Mutations in a nanobody designed against a putative pre-16S rRNA nuclease

Target, a putative pre-16S rRNA nuclease from Actinoplanes: MSAWSRGRRLAVDVGKVRVGVAISDPDGILATPLVTVARDMGAAPDVVPRDIAELVRLVGEHEVVQIVVGLPVRLNGREGDAAIDIRAYAGRLEHAVGQVPIVLADERMSTVVATRRLAERGVRGKRQRAVVDQAAAVEILQSWLDAQRRQTR

Starting binder, a 124-residue nanobody (VHH): QVQLQESGGGLVQAGGSLRLSCTVSGRSLDGNSIGWFRQAAGKGREFVAAMSWQLGVTYHTDSVKGRFTISKDSAKNTMYLQMNSLKPEDTAVYYCAHIRGGAGGMTPSRVENWGQGTQVTVSS

Backbone model:
Amino acid sequence: MSAWSRGRRLAVDVGKVRVGVAISDPDGILATPLVTVARDMGAAPDVVPRDIAELVRLVGEHEVVQIVVGLPVRLNGREGDAAIDIRAYAGRLEHAVGQVPIVLADERMSTVVATRRLAERGVRGKRQRAVVDQAAAVEILQSWLDAQRRQTR
Amino acid sequence: QVQLQESGGGLVQAGGSLRLSCTVSGRSLDGNSIGWFRQAAGKGREFVAAMSWQLGVTYHTDSVKGRFTISKDSAKNTMYLQMNSLKPEDTAVYYCAHIRGGAGGMTPSRVENWGQGTQVTVSS
Repeated sequence: MSAWSRGRRLAVDVGKVRVGVAISDPDGILATPLVTVARDMGAAPDVVPRDIAELVRLVGEHEVVQIVVGLPVRLNGREGDAAIDIRAYAGRLEHAVGQVPIVLADERMSTVVATRRLAERGVRGKRQRAVVDQAAAVEILQSWLDAQRRQTR
Repeated sequence: QVQLQESGGGLVQAGGSLRLSCTVSGRSLDGNSIGWFRQAAGKGREFVAAMSWQLGVTYHTDSVKGRFTISKDSAKNTMYLQMNSLKPEDTAVYYCAHIRGGAGGMTPSRVENWGQGTQVTVSS
């Protein structure tokens, strides 16, 4: 197995209109919330969308070495419309960030999906929705980091 | 370590088709890309096509767009290069290449592991 490289990991929870972002420490121990970015749904085809550009800026600013994108997969292994949209988003992000690896984190029966659904039932207002998005991104990243440490121990 | 095994090369008439295969072993390809470079006699290795493994994003050099198609079989850890409408200038040794990260901007200096190459010869 390849050795774990040091450096911050960044995770995104791609929603329909917003992207929640979390980041790790350089040792990959703890995930913390970073920001919520509004999706740019109006960019011309040859223009980098504003949300993608912001993610690229954050990747550079924090010297991110790996990006984790949450992917909701149904229990039967099939991908619904949300998963298709997220894969397309990840492809646009890959094109923009170049060499920084992007991995999809399978969310089947994950705590992330359950936590998000419960949190969304009571959430009102823009600020509260941003907190939910970031919390989901933290859960995605923390679960992924914990899994990576078990594999490299 | 990642190991690459190519197959599918050979002699074909101009206008014909070949399919190259690259089987990858040794570890997960998540976060990695697999691609093809080619080297004609007396020239350097040039990029042909690549795919980011998990995301499925593909890239092709301009001279092969519309003629070559890259695809994968995830269960077999195998990437395919379908080469249609072959021309004599496509004659080269084709190398499978493993790259960490995205498939865009692929150059020989980014390649972590090379296959041994397979000869493709297109006769006029």

The site comprises a target helix bearing R87, A90, G91, E94 and H95, a loop from G98 to P101, and a strand from I102 to L104. The starting binder meets the helix and strand with CDR2 and the loop with CDR3. Numbering is sequential along each chain and follows no antibody scheme. All structures and binding effects described here are computed, not measured. Each variant is made from, and compared with, the best design so far, called the working design.

G31A adds a methyl group in binder CDR1, where the glycine grazes target P101, I102 and V103. With it in place, the binder is predicted to bind far worse. No reliable binding pose emerges, suggesting that the position needs glycine's small size or backbone freedom.

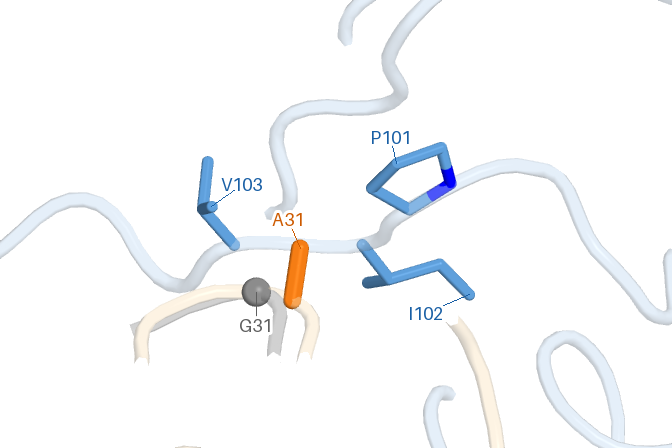
G31A beside target P101, I102 and V103, with the old side chain in gray, the new one in orange and target residues in blue. Dashes in these pictures mark polar contacts in a single prediction; the text counts only contacts that most of the models share.

G104Y replaces a CDR3 glycine that has no steady contact with the target. Incorporating it is expected to boost affinity, and it enters the working design. The tyrosine rests against target H95, so the gain plausibly comes from an aromatic ring reaching a surface that glycine cannot cover.

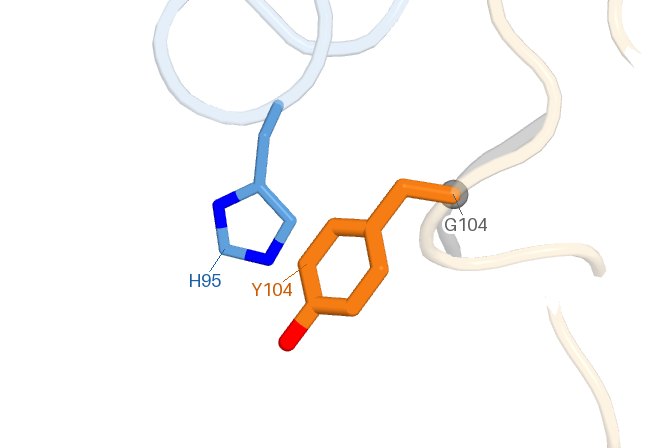
G104Y with target H95.

E112D shortens an acidic CDR3 side chain that does not consistently touch the target. Its computed effect on binding is about neutral, and E112 stays. Aspartate makes no lasting contact either and preserves the charge, which may explain the tolerance.

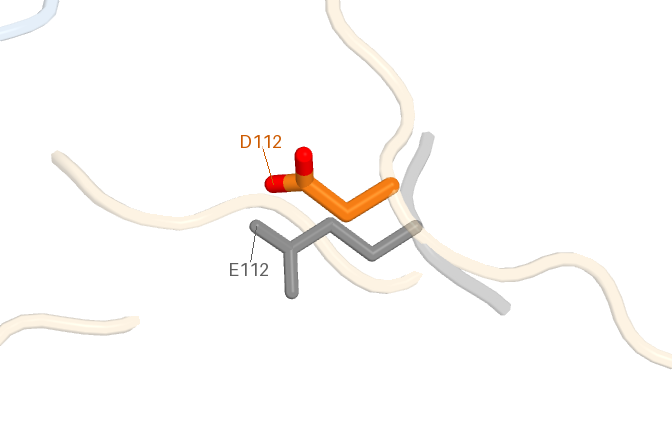
E112D, with no target residue near enough to draw.

G56E puts an acid in place of a CDR2 glycine with no stable target partner. The swap yields a stronger predicted binder and is carried forward. The glutamate itself finds no steady partner. Elsewhere, binder G102 regains a backbone hydrogen bond to target G98 that the starting design also has, while binder Q54 loses its bond to the backbone of target R87. An indirect effect on how the loops sit is possible, but the contacts do not settle the cause.

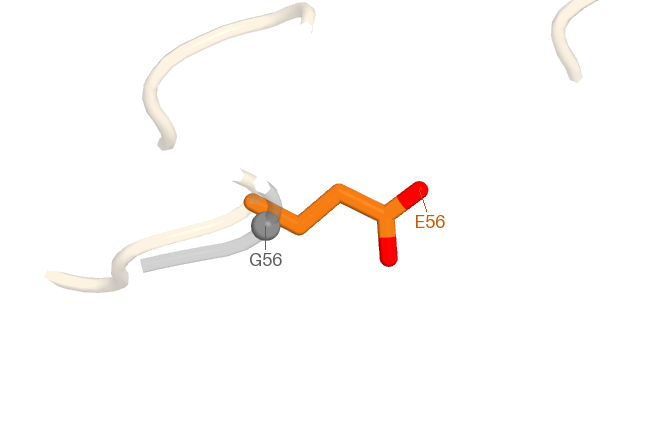
G56E, with no target residue within drawing range.

T107S removes a methyl group from a CDR3 residue that lacks persistent target contact. Adding this mutation is predicted to weaken binding, so T107 remains. Serine likewise has no regular partner, and the contacts leave the loss unexplained.

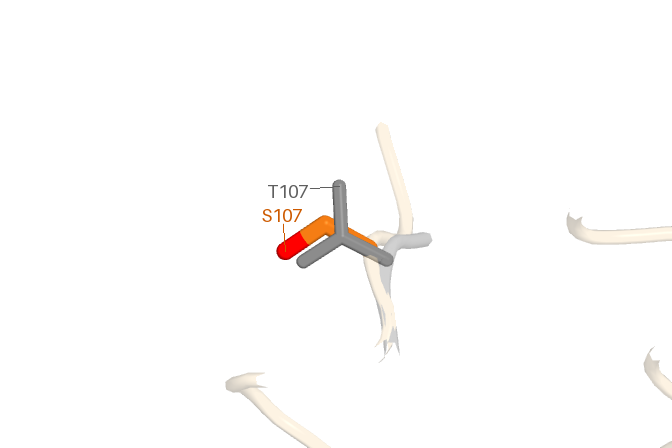
T107S, with no target residue close enough to show.

G102L alters the CDR3 glycine whose backbone hydrogen-bonds to that of target G98. Once it is made, the binder is expected to grip far more loosely than the working design, and G102 is kept. The variant cannot be placed with confidence. Leucine has the same backbone bonding groups, but its side chain probably obstructs the close approach or disfavors the required loop shape.

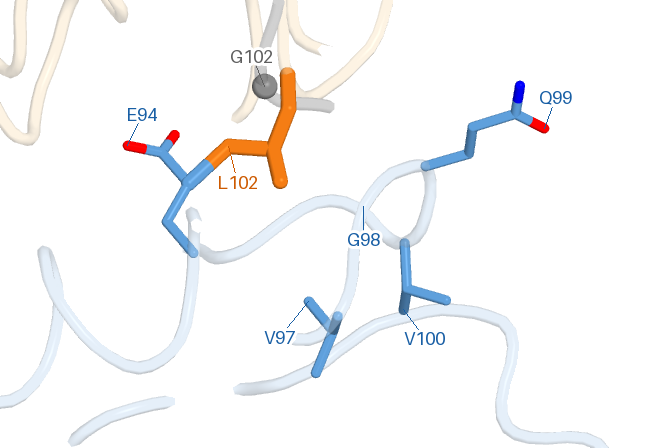
G102L with target E94, V97, G98, Q99 and V100.

L55R changes the CDR2 leucine that nestles against target A90, E94, I102 and L104. With arginine there, modelled binding is far worse, and the mutation is dropped. No dependable pose is found. This patch between helix and strand is largely nonpolar, and burying a charge in it would likely be costly, even with target E94 nearby.

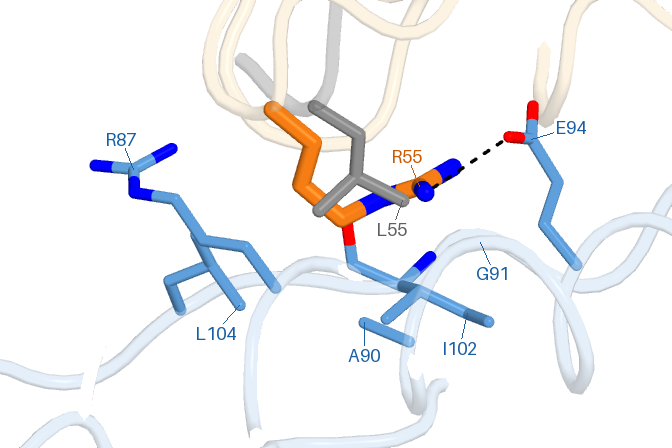
L55R with target R87, A90, G91, E94, I102 and L104.

D30I makes a CDR1 position hydrophobic where the aspartate only brushes target V103. Incorporating it sharply reduces predicted affinity, and D30 stays. The binder's placement becomes uncertain. So light a contact does not explain the loss, although aspartate may help to shape CDR1.

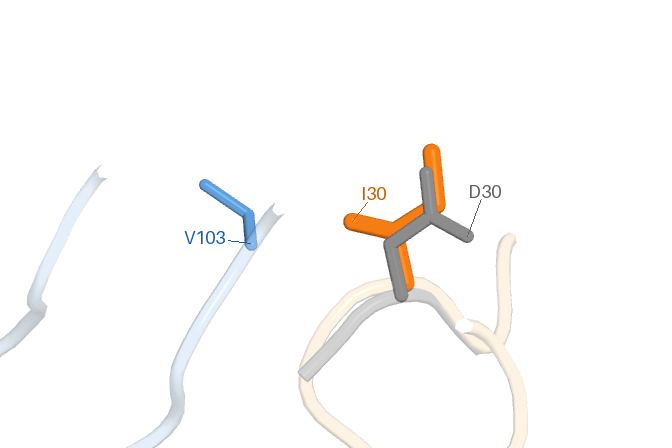
D30I with target V103.

S52Y replaces the CDR2 serine that hydrogen-bonds to target E94. The computed effect on binding is strongly unfavorable, and serine is retained. The variant has no well-defined pose. Tyrosine also carries a hydroxyl, but at the end of a bulky ring that probably cannot fit where serine makes its short-range bond.

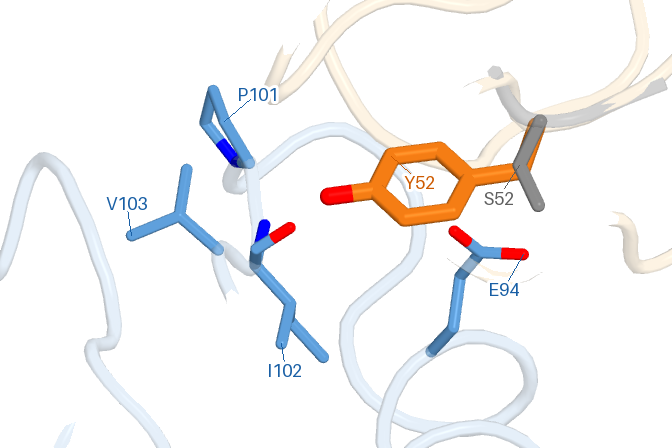
S52Y laid onto the earlier design's pose, with target E94, P101, I102 and V103.

L55E puts an acid in place of the binder leucine lying against target A90, E94, I102 and L104. The swap leaves a much weaker predicted binder and is discarded. Again no convincing pose forms. Repulsion from target E94 may contribute, but losses with both charges point to a need for nonpolar contact here.

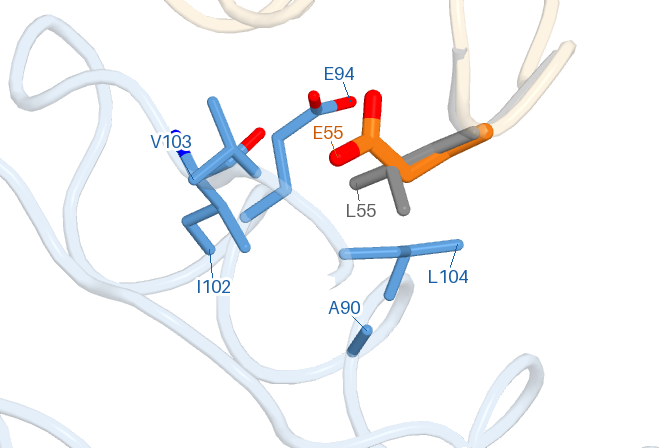
L55E overlaid on the earlier design's pose, with target A90, E94, I102, V103 and L104.

G101Q gives a polar side chain to a CDR3 glycine that skims target E94, G98, Q99, V100 and P101. Adding it is expected to make binding far weaker, so it is not adopted. The complex has no reliable arrangement. The glycine's light contacts may reflect a backbone lying too near the target loop to admit a side chain.

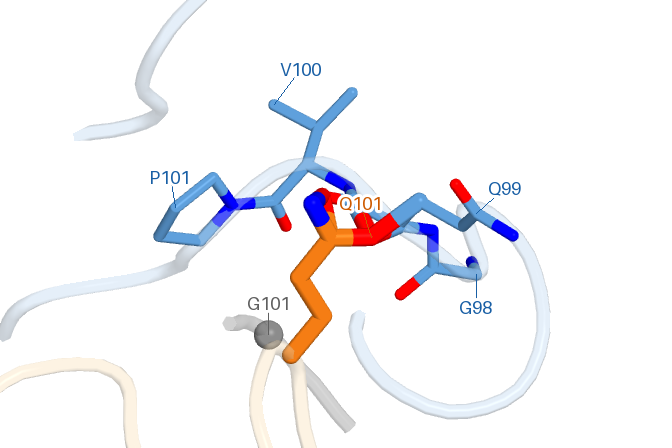
G101Q with target G98, Q99, V100 and P101.

G101Y places an aromatic ring at the same binder glycine, alongside target E94 and the loop. Once it is made, the modelled grip is far looser, and the working design is unchanged. No trustworthy pose results. The exchange favored at binder position 104 thus does not transfer here, presumably for lack of room.

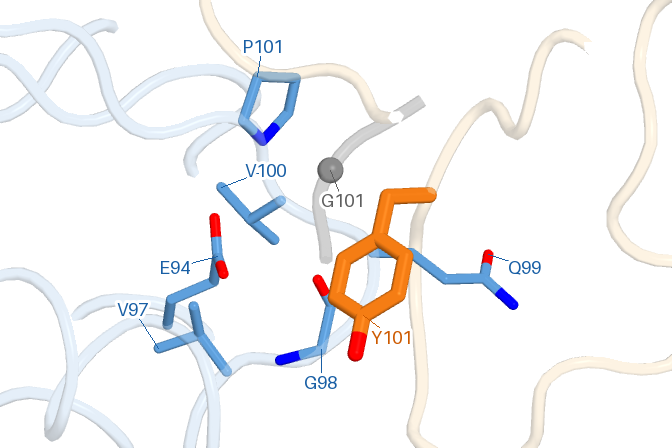
G101Y laid onto the earlier design's pose, with target E94 and V97 through P101.

G101F substitutes a wholly nonpolar ring for that glycine next to the target loop. With it in place, the binder is predicted to bind far worse, and G101 stays. This pose is also unresolved. Similar losses with glutamine, tyrosine and phenylalanine implicate size or backbone geometry more than polarity.

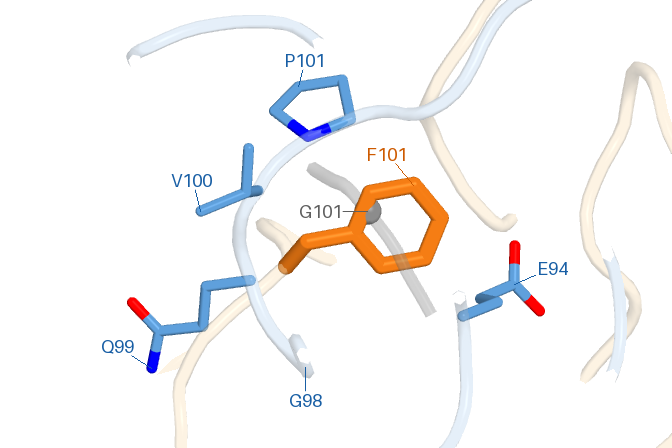
G101F overlaid on the earlier design's pose, with target E94 and G98 through P101.

S52I exchanges the binder serine bonded to target E94 for a branched hydrocarbon side chain. Incorporating it greatly reduces computed affinity, and it is set aside. No clear binding mode remains. Isoleucine adds bulk and removes the hydroxyl, which, together with S52Y, suggests that the position needs a small hydrogen-bond donor.

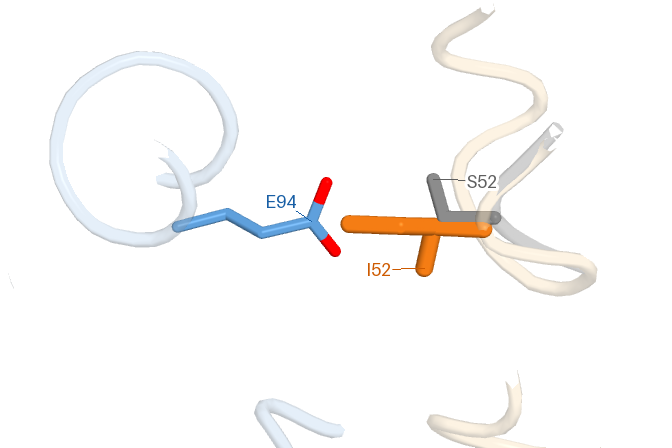
S52I laid onto the earlier design's pose, with target E94.

R110M removes the charge from a CDR3 residue that leans on target Q99. Its predicted effect on binding is roughly null, and R110 is kept. Methionine lies against the same residue, so a long, flexible side chain appears sufficient without the charge.

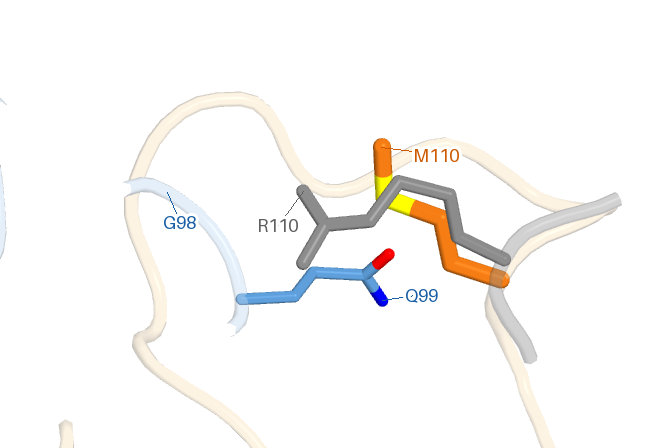
R110M with target G98 and Q99.

I99A trims a binder CDR3 isoleucine that has no sustained target contact. The swap gives a stronger predicted binder, which becomes the working design. Alanine makes no steady contact either, but binder Y59 trades a hydrogen bond to target E94 for one to target H95. The smaller residue may let the binder settle differently, although that link is an inference.

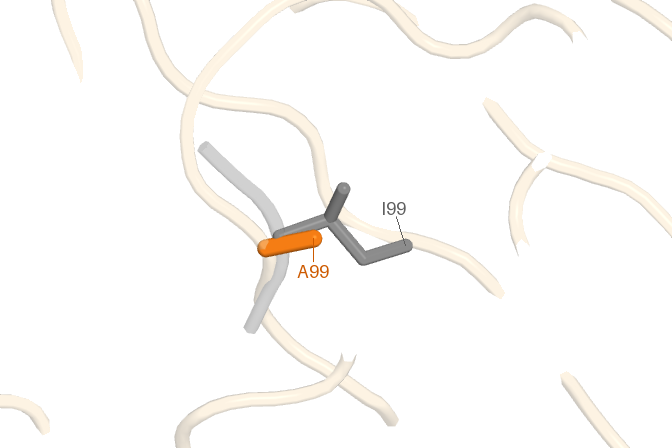
I99A, with no target residue near enough to appear.

The best design overall is G56E/I99A/G104Y. It is predicted to bind far better than the starting binder, with moderate confidence in the modelled interface.

Final sequence: QVQLQESGGGLVQAGGSLRLSCTVSGRSLDGNSIGWFRQAAGKGREFVAAMSWQLEVTYHTDSVKGRFTISKDSAKNTMYLQMNSLKPEDTAVYYCAHARGGAYGMTPSRVENWGQGTQVTVSS

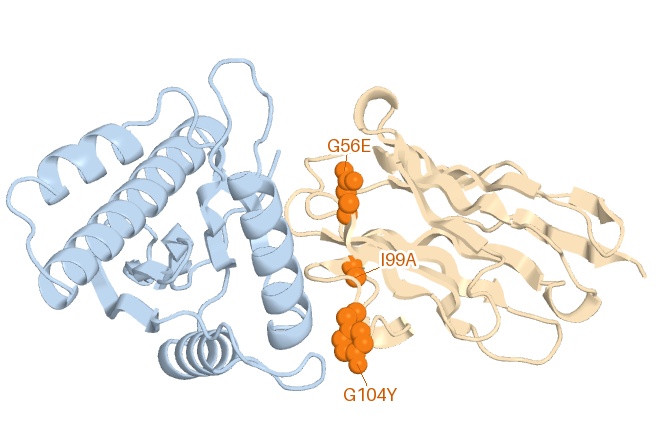
The final complex, with the target in pale blue, the binder in pale orange and the side chains that differ from the start as orange spheres.

Against this target, the predictions favor a CDR2 with nonpolar L55 on the patch between helix and strand and a small hydroxyl-bearing S52 bonded to target E94. In CDR3 they favor glycines at 101 and 102 along the target loop and a tyrosine at 104 against target H95. Binder position 110 accepts arginine or methionine beside target Q99. The modelled interface also includes binder Q54 on target L104, binder Y59 bonded to target H95 and binder R100 on target P101, none of which is tested by mutation. Away from steady contact, the predictions prefer binder E56, A99 and T107. They disfavor either charge at binder position 55, bulk at 52, 101 or 102, and the CDR1 mutations D30I and G31A, so a residue that scarcely touches the target cannot be assumed free to change.